# Minibinder substitutions against a DUF1847 protein

The target is a DUF1847 domain-containing protein from a Bacteroidia bacterium.

Target sequence: MESEEKKIADAAAIYGYSREDLSTMEQARDAMRANEDRIAEIRAWAHNAGIKKIGIAHCAGLAKEATLVQELLSSEFDTLLAGCKVGRIKLDDLLNDGSQTLACNPIGQVKMLEKWGSQLNIVVGLCLGHDMIFNSHSHVPTTTLIVKDRKFKHNPMQALAQKQEL

Starting binder: GYEEIIRENFPFLSEEALQEFMGYLSPDDLEDIKILAAADVKEKVPGASKEEQEEVYLRAYVDKLKSFYLVFEQQLAQ

Modelled complex:
Amino acid sequence: MESEEKKIADAAAIYGYSREDLSTMEQARDAMRANEDRIAEIRAWAHNAGIKKIGIAHCAGLAKEATLVQELLSSEFDTLLAGCKVGRIKLDDLLNDGSQTLACNPIGQVKMLEKWGSQLNIVVGLCLGHDMIFNSHSHVPTTTLIVKDRKFKHNPMQALAQKQEL
Amino acid sequence: GYEEIIRENFPFLSEEALQEFMGYLSPDDLEDIKILAAADVKEKVPGASKEEQEEVYLRAYVDKLKSFYLVFEQQLAQ
Repeated sequence: MESEEKKIADAAAIYGYSREDLSTMEQARDAMRANEDRIAEIRAWAHNAGIKKIGIAHCAGLAKEATLVQELLSSEFDTLLAGCKVGRIKLDDLLNDGSQTLACNPIGQVKMLEKWGSQLNIVVGLCLGHDMIFNSHSHVPTTTLIVKDRKFKHNPMQALAQKQEL
Repeated sequence: GYEEIIRENFPFLSEEALQEFMGYLSPDDLEDIKILAAADVKEKVPGASKEEQEEVYLRAYVDKLKSFYLVFEQQLAQ
């Protein structure tokens, strides 16, 4: 009777899947059926999850790209852009290195989106390390749309193809 | 160098606003712009003359400056 529910829970318990994790996977599977680009997959996932508010954390250098992502989502969702220099903090205030340069502030981006009530965060081209910090502090579903790779115009598949002579 | 590029492509900025925008751009931001502009040249005009490569480089450089300016401008309006 209840053995089917117990058998399903056995696999999830072995690896530590929550009910929320399994729901995320199921809705991602459903979003894939359209065979669309990644933005369309994110939109479908968010729609099926009942999400209303989508945060976009981005590098200032990718503001145009982040704005376009926002425009593509805003017909259905409330959206907020969080640029990387939120709070205009100095790098010296974090690392005590004497620098007067403005720091990228991934925790500030998380807190801004969290205070606003974000239910899904999209990462757009945060630098290495800053994306690690953002991801570890974000408490809602978080997905990366654009990976920063300056040499290959944010297309690391191009870097791999170059190294792998085919 | 980049001060002149900003003056030429953002001529509506007051001197104070220009200096603020220059301060907004970190050394890492400027290096990012240079790397991305060089990548654009390599992709679009790898065999072209030095003059054509320099033109494509400068256009890509300015395009990236405009991305940073978009965020900077929004913060000025607040």

All structures and binding outcomes here are computed rather than measured.

## Helix 3 opposite the target's Arg150

The mutant bearing Asp32 to Asn is predicted to underperform the incumbent, which at this point is the starting binder. Asp32, in the binder's helix 3, forms salt bridges with the target's Lys148 and Arg150. Asparagine keeps the shape but drops the charge, and no reliable bound arrangement emerges, suggesting that the charge matters. Asp32 stays.

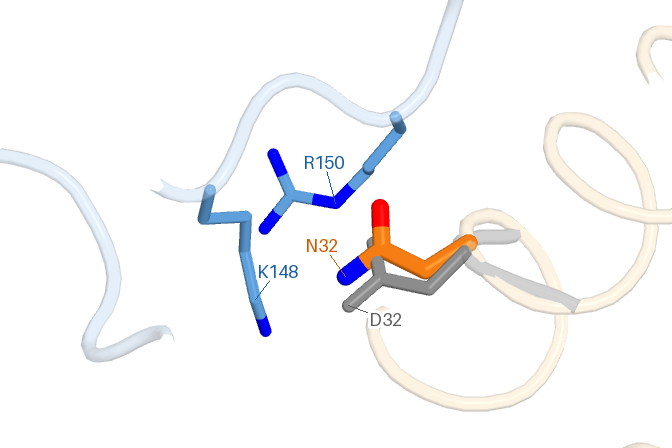
Asp32 to Asn, overlaid on the incumbent's pose near the target's Lys148 and Arg150, with the old side chain gray, the new one orange and target residues blue. Dashes in these pictures mark polar contacts in a single prediction; some don't hold up in repeat predictions, and the text doesn't count them.

Modeling suggests that, upon changing Leu36 to Lys, the binder loses affinity. One helical turn beyond Asp32, the leucine rests against the target's Arg150. The mutant's placement is uncertain, but a positive charge beside an already basic loop is plausibly repelled. The substitution is dropped.

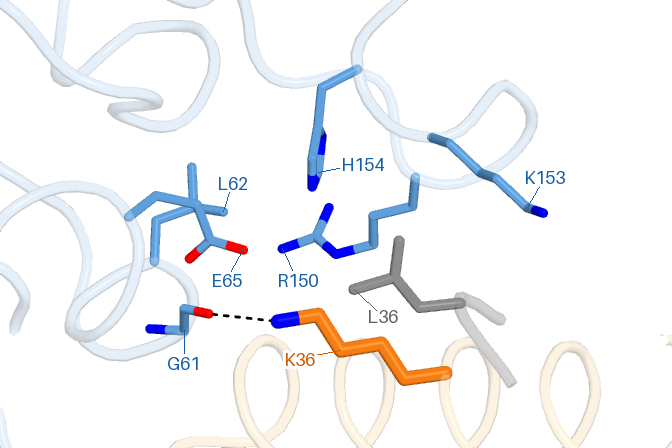
Leu36 to Lys, with target residues including Arg150, Lys153 and His154.

## Aromatic positions along the interface

Incorporating Tyr24 to Phe together with Gln74 to Arg is expected to boost affinity. In helix 2, the phenylalanine keeps the tyrosine's contact and backbone hydrogen bond with the target's Lys85, though not its contact with Leu102. In helix 4, Gln74 has no lasting partner, whereas the longer arginine hydrogen-bonds to the target's His58 and lies against Leu81. The binder's Gln75 also gains a hydrogen bond to the target's Lys85 backbone. Arginine's reach may help, but the two substitutions cannot be credited separately. Both enter the new incumbent.

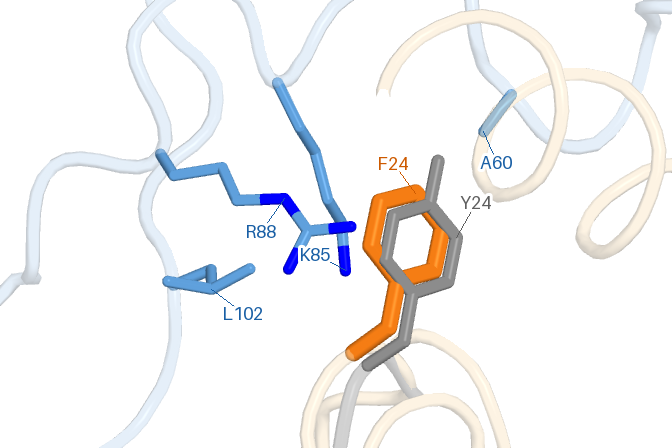
Tyr24 to Phe, with the target's Ala60, Lys85, Arg88 and Leu102.

Think of Phe68 to Tyr as a neutral substitution for predicted binding. Either ring, projecting from helix 4, covers the target's Ala60 and Gly61, small loop residues that let a flat side chain approach closely. The added hydroxyl finds no new partner, and Phe68 is retained.

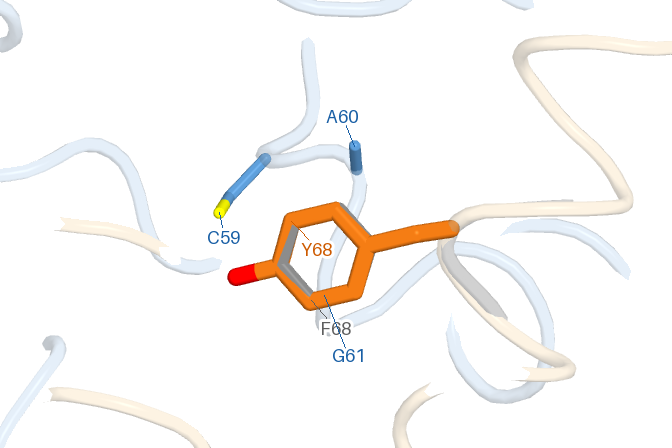
Phe68 to Tyr, with the target's Cys59, Ala60 and Gly61.

The effect of Asp32 to Phe on computed binding is severely detrimental. The salt bridges to the target's Lys148 and Arg150 become impossible, and the model cannot place the binder convincingly. As with asparagine, the missing charge is a likely cause, perhaps compounded here by bulk. The incumbent stands.

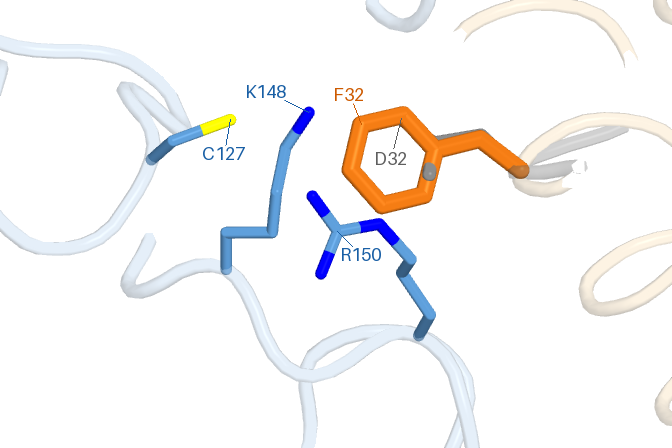
Asp32 to Phe, overlaid on the incumbent's pose near the target's Cys127, Lys148 and Arg150.

The Leu36 to Phe mutant is predicted to engage the target more strongly than the incumbent does. Where leucine meets the target's Arg150, the ring lies against Lys153 and His154. The binder's Ile35 and Ala39 now touch the target's Lys151, Ala39 leaves Lys153, and the binder's Ser67 hydrogen-bonds to the target's Ala60 backbone. A broad, uncharged ring probably suits the lysine's hydrocarbon stem and the histidine's face, without the repulsion that Lys36 would bring. Phe36 is carried forward.

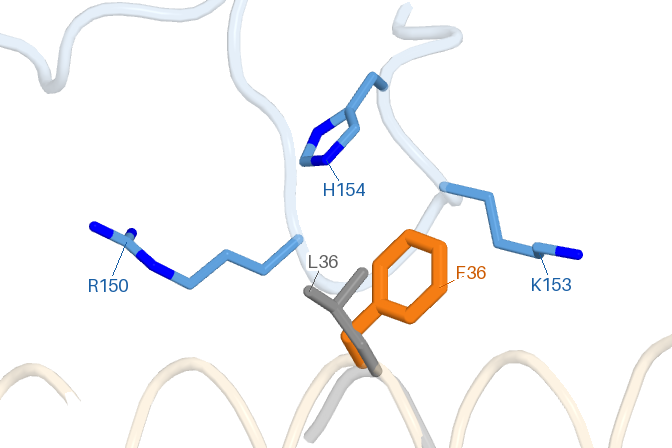
Leu36 to Phe, with the target's Arg150, Lys153 and His154.

The binder bearing Phe72 to Trp is predicted to perform like the incumbent. Both rings only graze the target's Arg88 from helix 4, so the larger one seems to have little to grip. The binder's Leu70 loses contact with the target's Ala63, and its Gln75 loses the hydrogen bond to Lys85, at no evident cost. Phe72 remains.

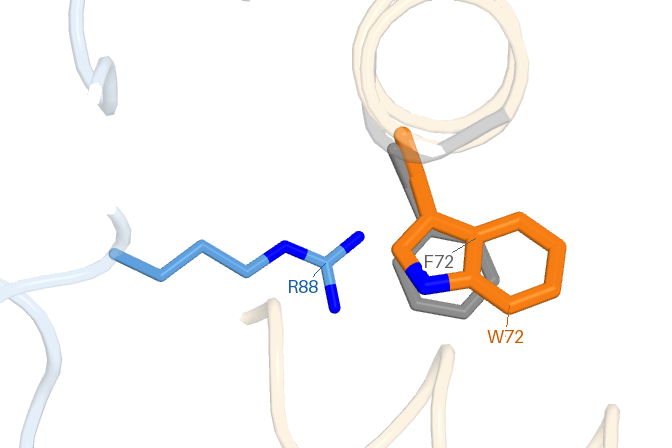
Phe72 to Trp, beside the target's Arg88.

## Around the target's Lys85, Ala60 and Lys153

Modeling suggests that, upon changing Asp29 to Glu and Ala39 to Gly, the binder loses affinity. Glutamate preserves the salt bridge to the target's Lys85. Glycine gives up alanine's contact with the target's Lys151 and only skims Lys153. Other helix 3 contacts go too: binder Asp32 with target Lys148, Ile35 with Lys151, and Phe36 with His154. Glycine may loosen the helix, although the longer acid could also contribute. Neither is kept.

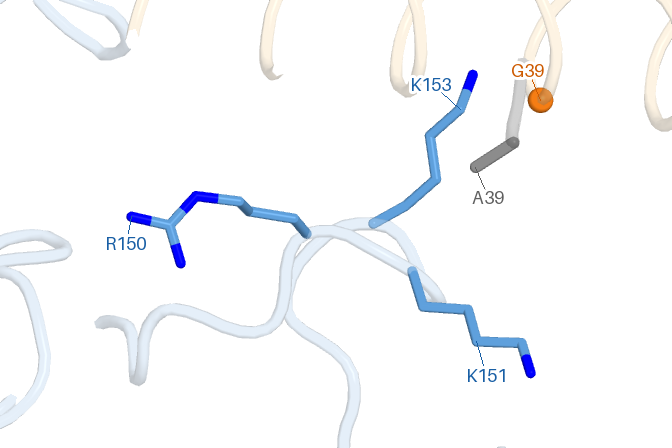
Ala39 to Gly, with the target's Arg150, Lys151 and Lys153.

Incorporating Val71 to Ala is expected to raise affinity. Both side chains touch the target's Ala60, but the neighbors rearrange around the smaller one. The binder's Phe24 now reaches Ala60 in place of Leu102, and its Lys64 meets the target's Gly61. The binder's Ser67 leaves Gly61 and moves its hydrogen bond from the target's Ala60 backbone to that of the target's Lys64. Alanine may allow a closer fit, and it also favors helices more than branched valine does. This mutant becomes the incumbent.

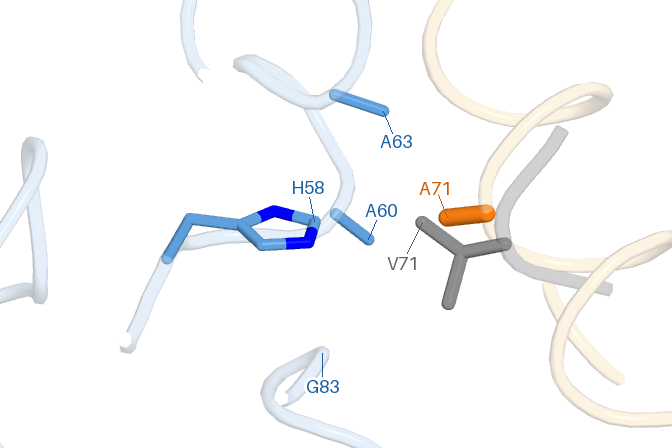
Val71 to Ala, with the target's His58, Ala60, Ala63 and Gly83.

Think of Phe24 to Asp as leaving predicted binding about level. The ring's contacts with the target's Ala60 and Lys85 give way to a salt bridge with Arg88, plus contact and a backbone-to-backbone hydrogen bond with Leu102. The binder's Phe72 picks up the target's Lys85 and Leu102, while its Ser26 leaves Thr101. These gains and losses apparently balance, and Phe24 is kept.

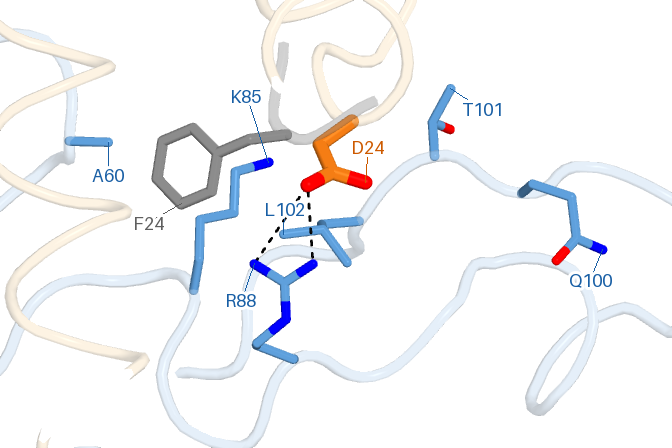
Phe24 to Asp, with target residues including Ala60, Lys85, Arg88 and Leu102.

The combined effect of the binder's Lys64 to Arg and Gln75 to Glu on modeled binding is favorable. Arginine keeps lysine's hydrogen bond to the target's Gly61 backbone and forms a salt bridge with Glu65, despite sitting near the target's own positive Lys64. Gln75 lies against the target's Lys85 and Arg88, whereas glutamate only brushes that loop. The binder's Asp40 also settles against the target's Lys153. The salt bridge could explain the gain, as could an acid near a basic loop; neither is tested alone. Both substitutions are adopted.

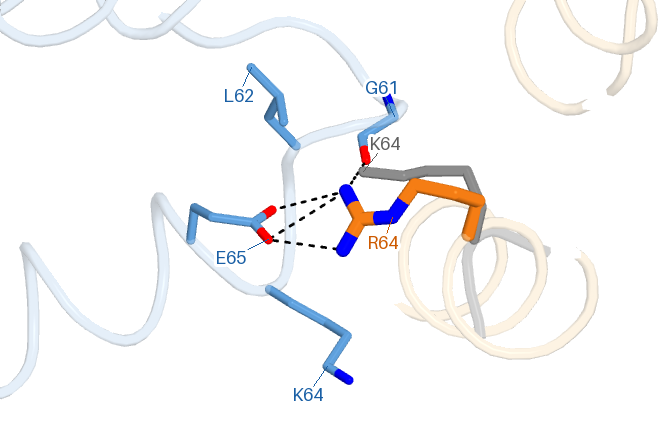
The binder's Lys64 to Arg, with the target's Gly61, Leu62, Lys64 and Glu65.

The mutant combining Phe24 to Leu with Glu43 to Leu is predicted to engage the target far less strongly than the incumbent does. Leu24 abandons the target's Ala60 and Lys85 for Leu102, and the binder's Ser26 and Arg74 lose the target's Thr101 and Thr67, respectively. In helix 3, Leu43 scarcely reaches the target's Lys153, with which glutamate forms a salt bridge. Since Asp24 tolerates a similar move, suspicion falls on losing Glu43, though Leu24 also lacks aspartate's compensating salt bridge. Both are discarded.

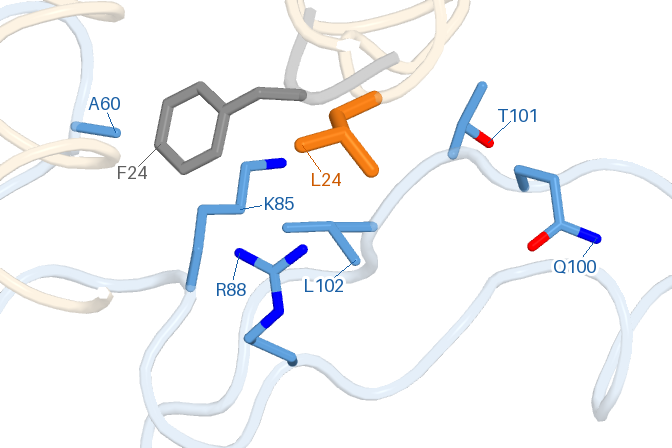
Phe24 to Leu, with target residues including Ala60, Lys85 and Leu102.

## The central turns of helices 3 and 4

The binder bearing Asp32 to Asn, now built on the current incumbent, is predicted to underperform it by a wide margin. Here Asp32 rests against the target's Arg150 and forms a salt bridge with it. The neutral amide again yields no dependable complex, so the intervening substitutions seem not to have relieved the need for this charge. Asp32 stays.

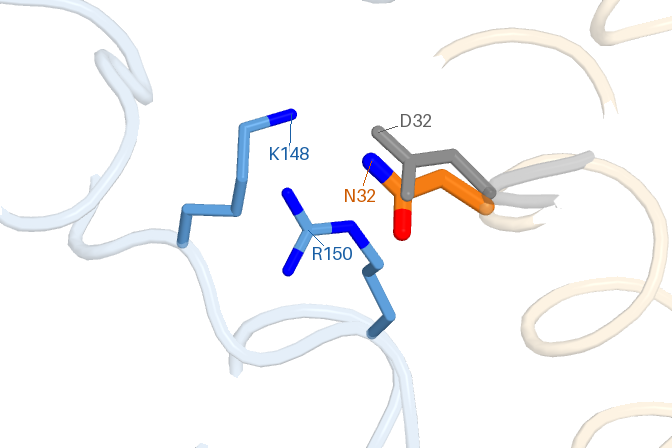
Asp32 to Asn, overlaid on the incumbent's pose near the target's Lys148 and Arg150.

Modeling suggests that, upon changing Phe36 to Thr and Phe68 to Ile, the binder loses affinity. Threonine gives up the ring's seat on the target's Lys153 and His154, making only glancing contact with Leu62, Glu65 and His154. Isoleucine holds the target's Ala60 but not Gly61. The binder shifts, bringing its Asp28 and Glu31 against the target's Arg150 and drawing its Phe24, Ser26 and Asp40 away from their partners. Smaller, branched side chains probably cover these surfaces poorly, though the share of each is unknown. Both rings are retained.

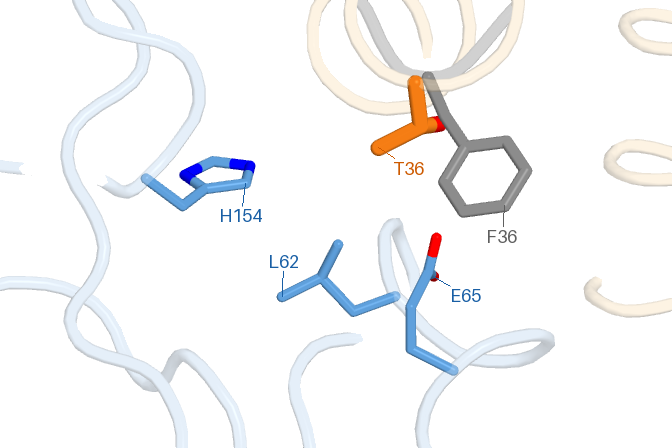
Phe36 to Thr, with the old binder overlaid on the new pose near the target's Leu62, Glu65 and His154.

Incorporating Asp29 to Asn is expected to reduce affinity sharply. Asp29, early in helix 3, forms a salt bridge with the target's Lys85. With the amide in its place, no trustworthy binding geometry appears, which points to another important charge pair. The incumbent is unchanged.

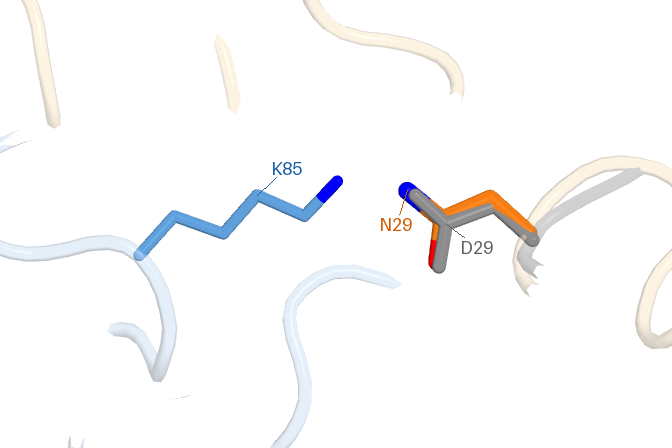
Asp29 to Asn, overlaid on the incumbent's pose near the target's Lys85.

Think of Ser67 to Tyr with Phe68 to Leu as a large downgrade to predicted binding. Serine hydrogen-bonds to the target's backbone at Gly61, Ala63 and Lys64; tyrosine loses these bonds and instead leans on the target's Ala63, Lys64 and Thr67. Leu68, like Ile68, touches Ala60 but misses Gly61. The binder's Phe24, Ser26 and Asp40 again lose contacts, although its Asp32 and Arg74 gain some. Tyrosine may be too large to nestle against the backbone, but the lost ring at 68 could share the blame. Neither is kept.

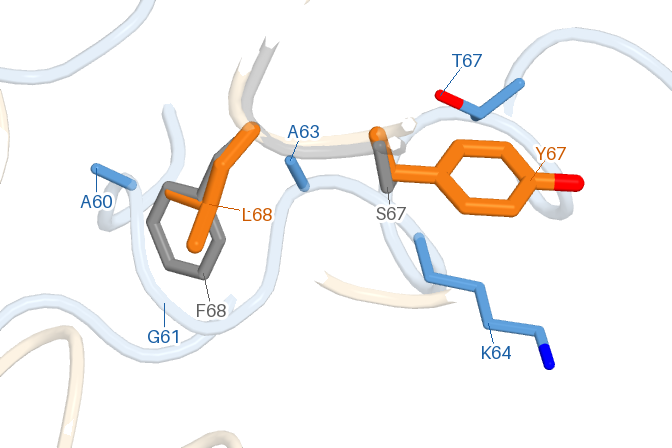
Ser67 to Tyr and Phe68 to Leu, with the old binder overlaid on the new pose near the target's Ala60, Gly61, Ala63, Lys64 and Thr67.

## The resulting interface

The best design overall carries Tyr24 to Phe, Leu36 to Phe, Lys64 to Arg, Val71 to Ala, Gln74 to Arg and Gln75 to Glu. It is predicted to bind far better than the starting binder, through a confidently modeled interface.

Final binder: GYEEIIRENFPFLSEEALQEFMGFLSPDDLEDIKIFAAADVKEKVPGASKEEQEEVYLRAYVDRLKSFYLAFERELAQ

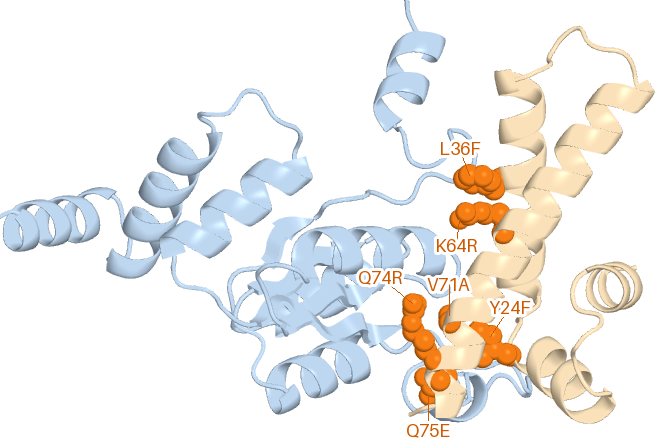
The final complex, with the target pale blue, the binder pale orange and side chains that differ from the start as orange spheres.

Against the target's basic loops, the predictions favor acids on binder helix 3. The evidence is clearest for Asp29 opposite Lys85 and Asp32 opposite Arg150, while Asp40 and Glu43 pair with Lys153. They also favor an aromatic ring at binder position 36, against the target's Lys153 and His154.

Around the target's Ala60 and Gly61, they favor a ring at binder position 68, either Phe or Tyr, and a small Ala at 71. With less certainty, they favor Ser67 for backbone hydrogen bonds, Arg64 reaching the target's Glu65, and Arg74 reaching Thr67 and Leu81. Binder positions 24 and 72 are more permissive, accepting Phe or Asp and Phe or Trp, respectively.

The predictions argue against removing the charge at binder positions 29 or 32 and against lysine at 36. On the weaker evidence of paired substitutions, they also discourage glycine at 39, losing the acid at 43, bulk at 67, and trading the rings at 36 and 68 for smaller side chains.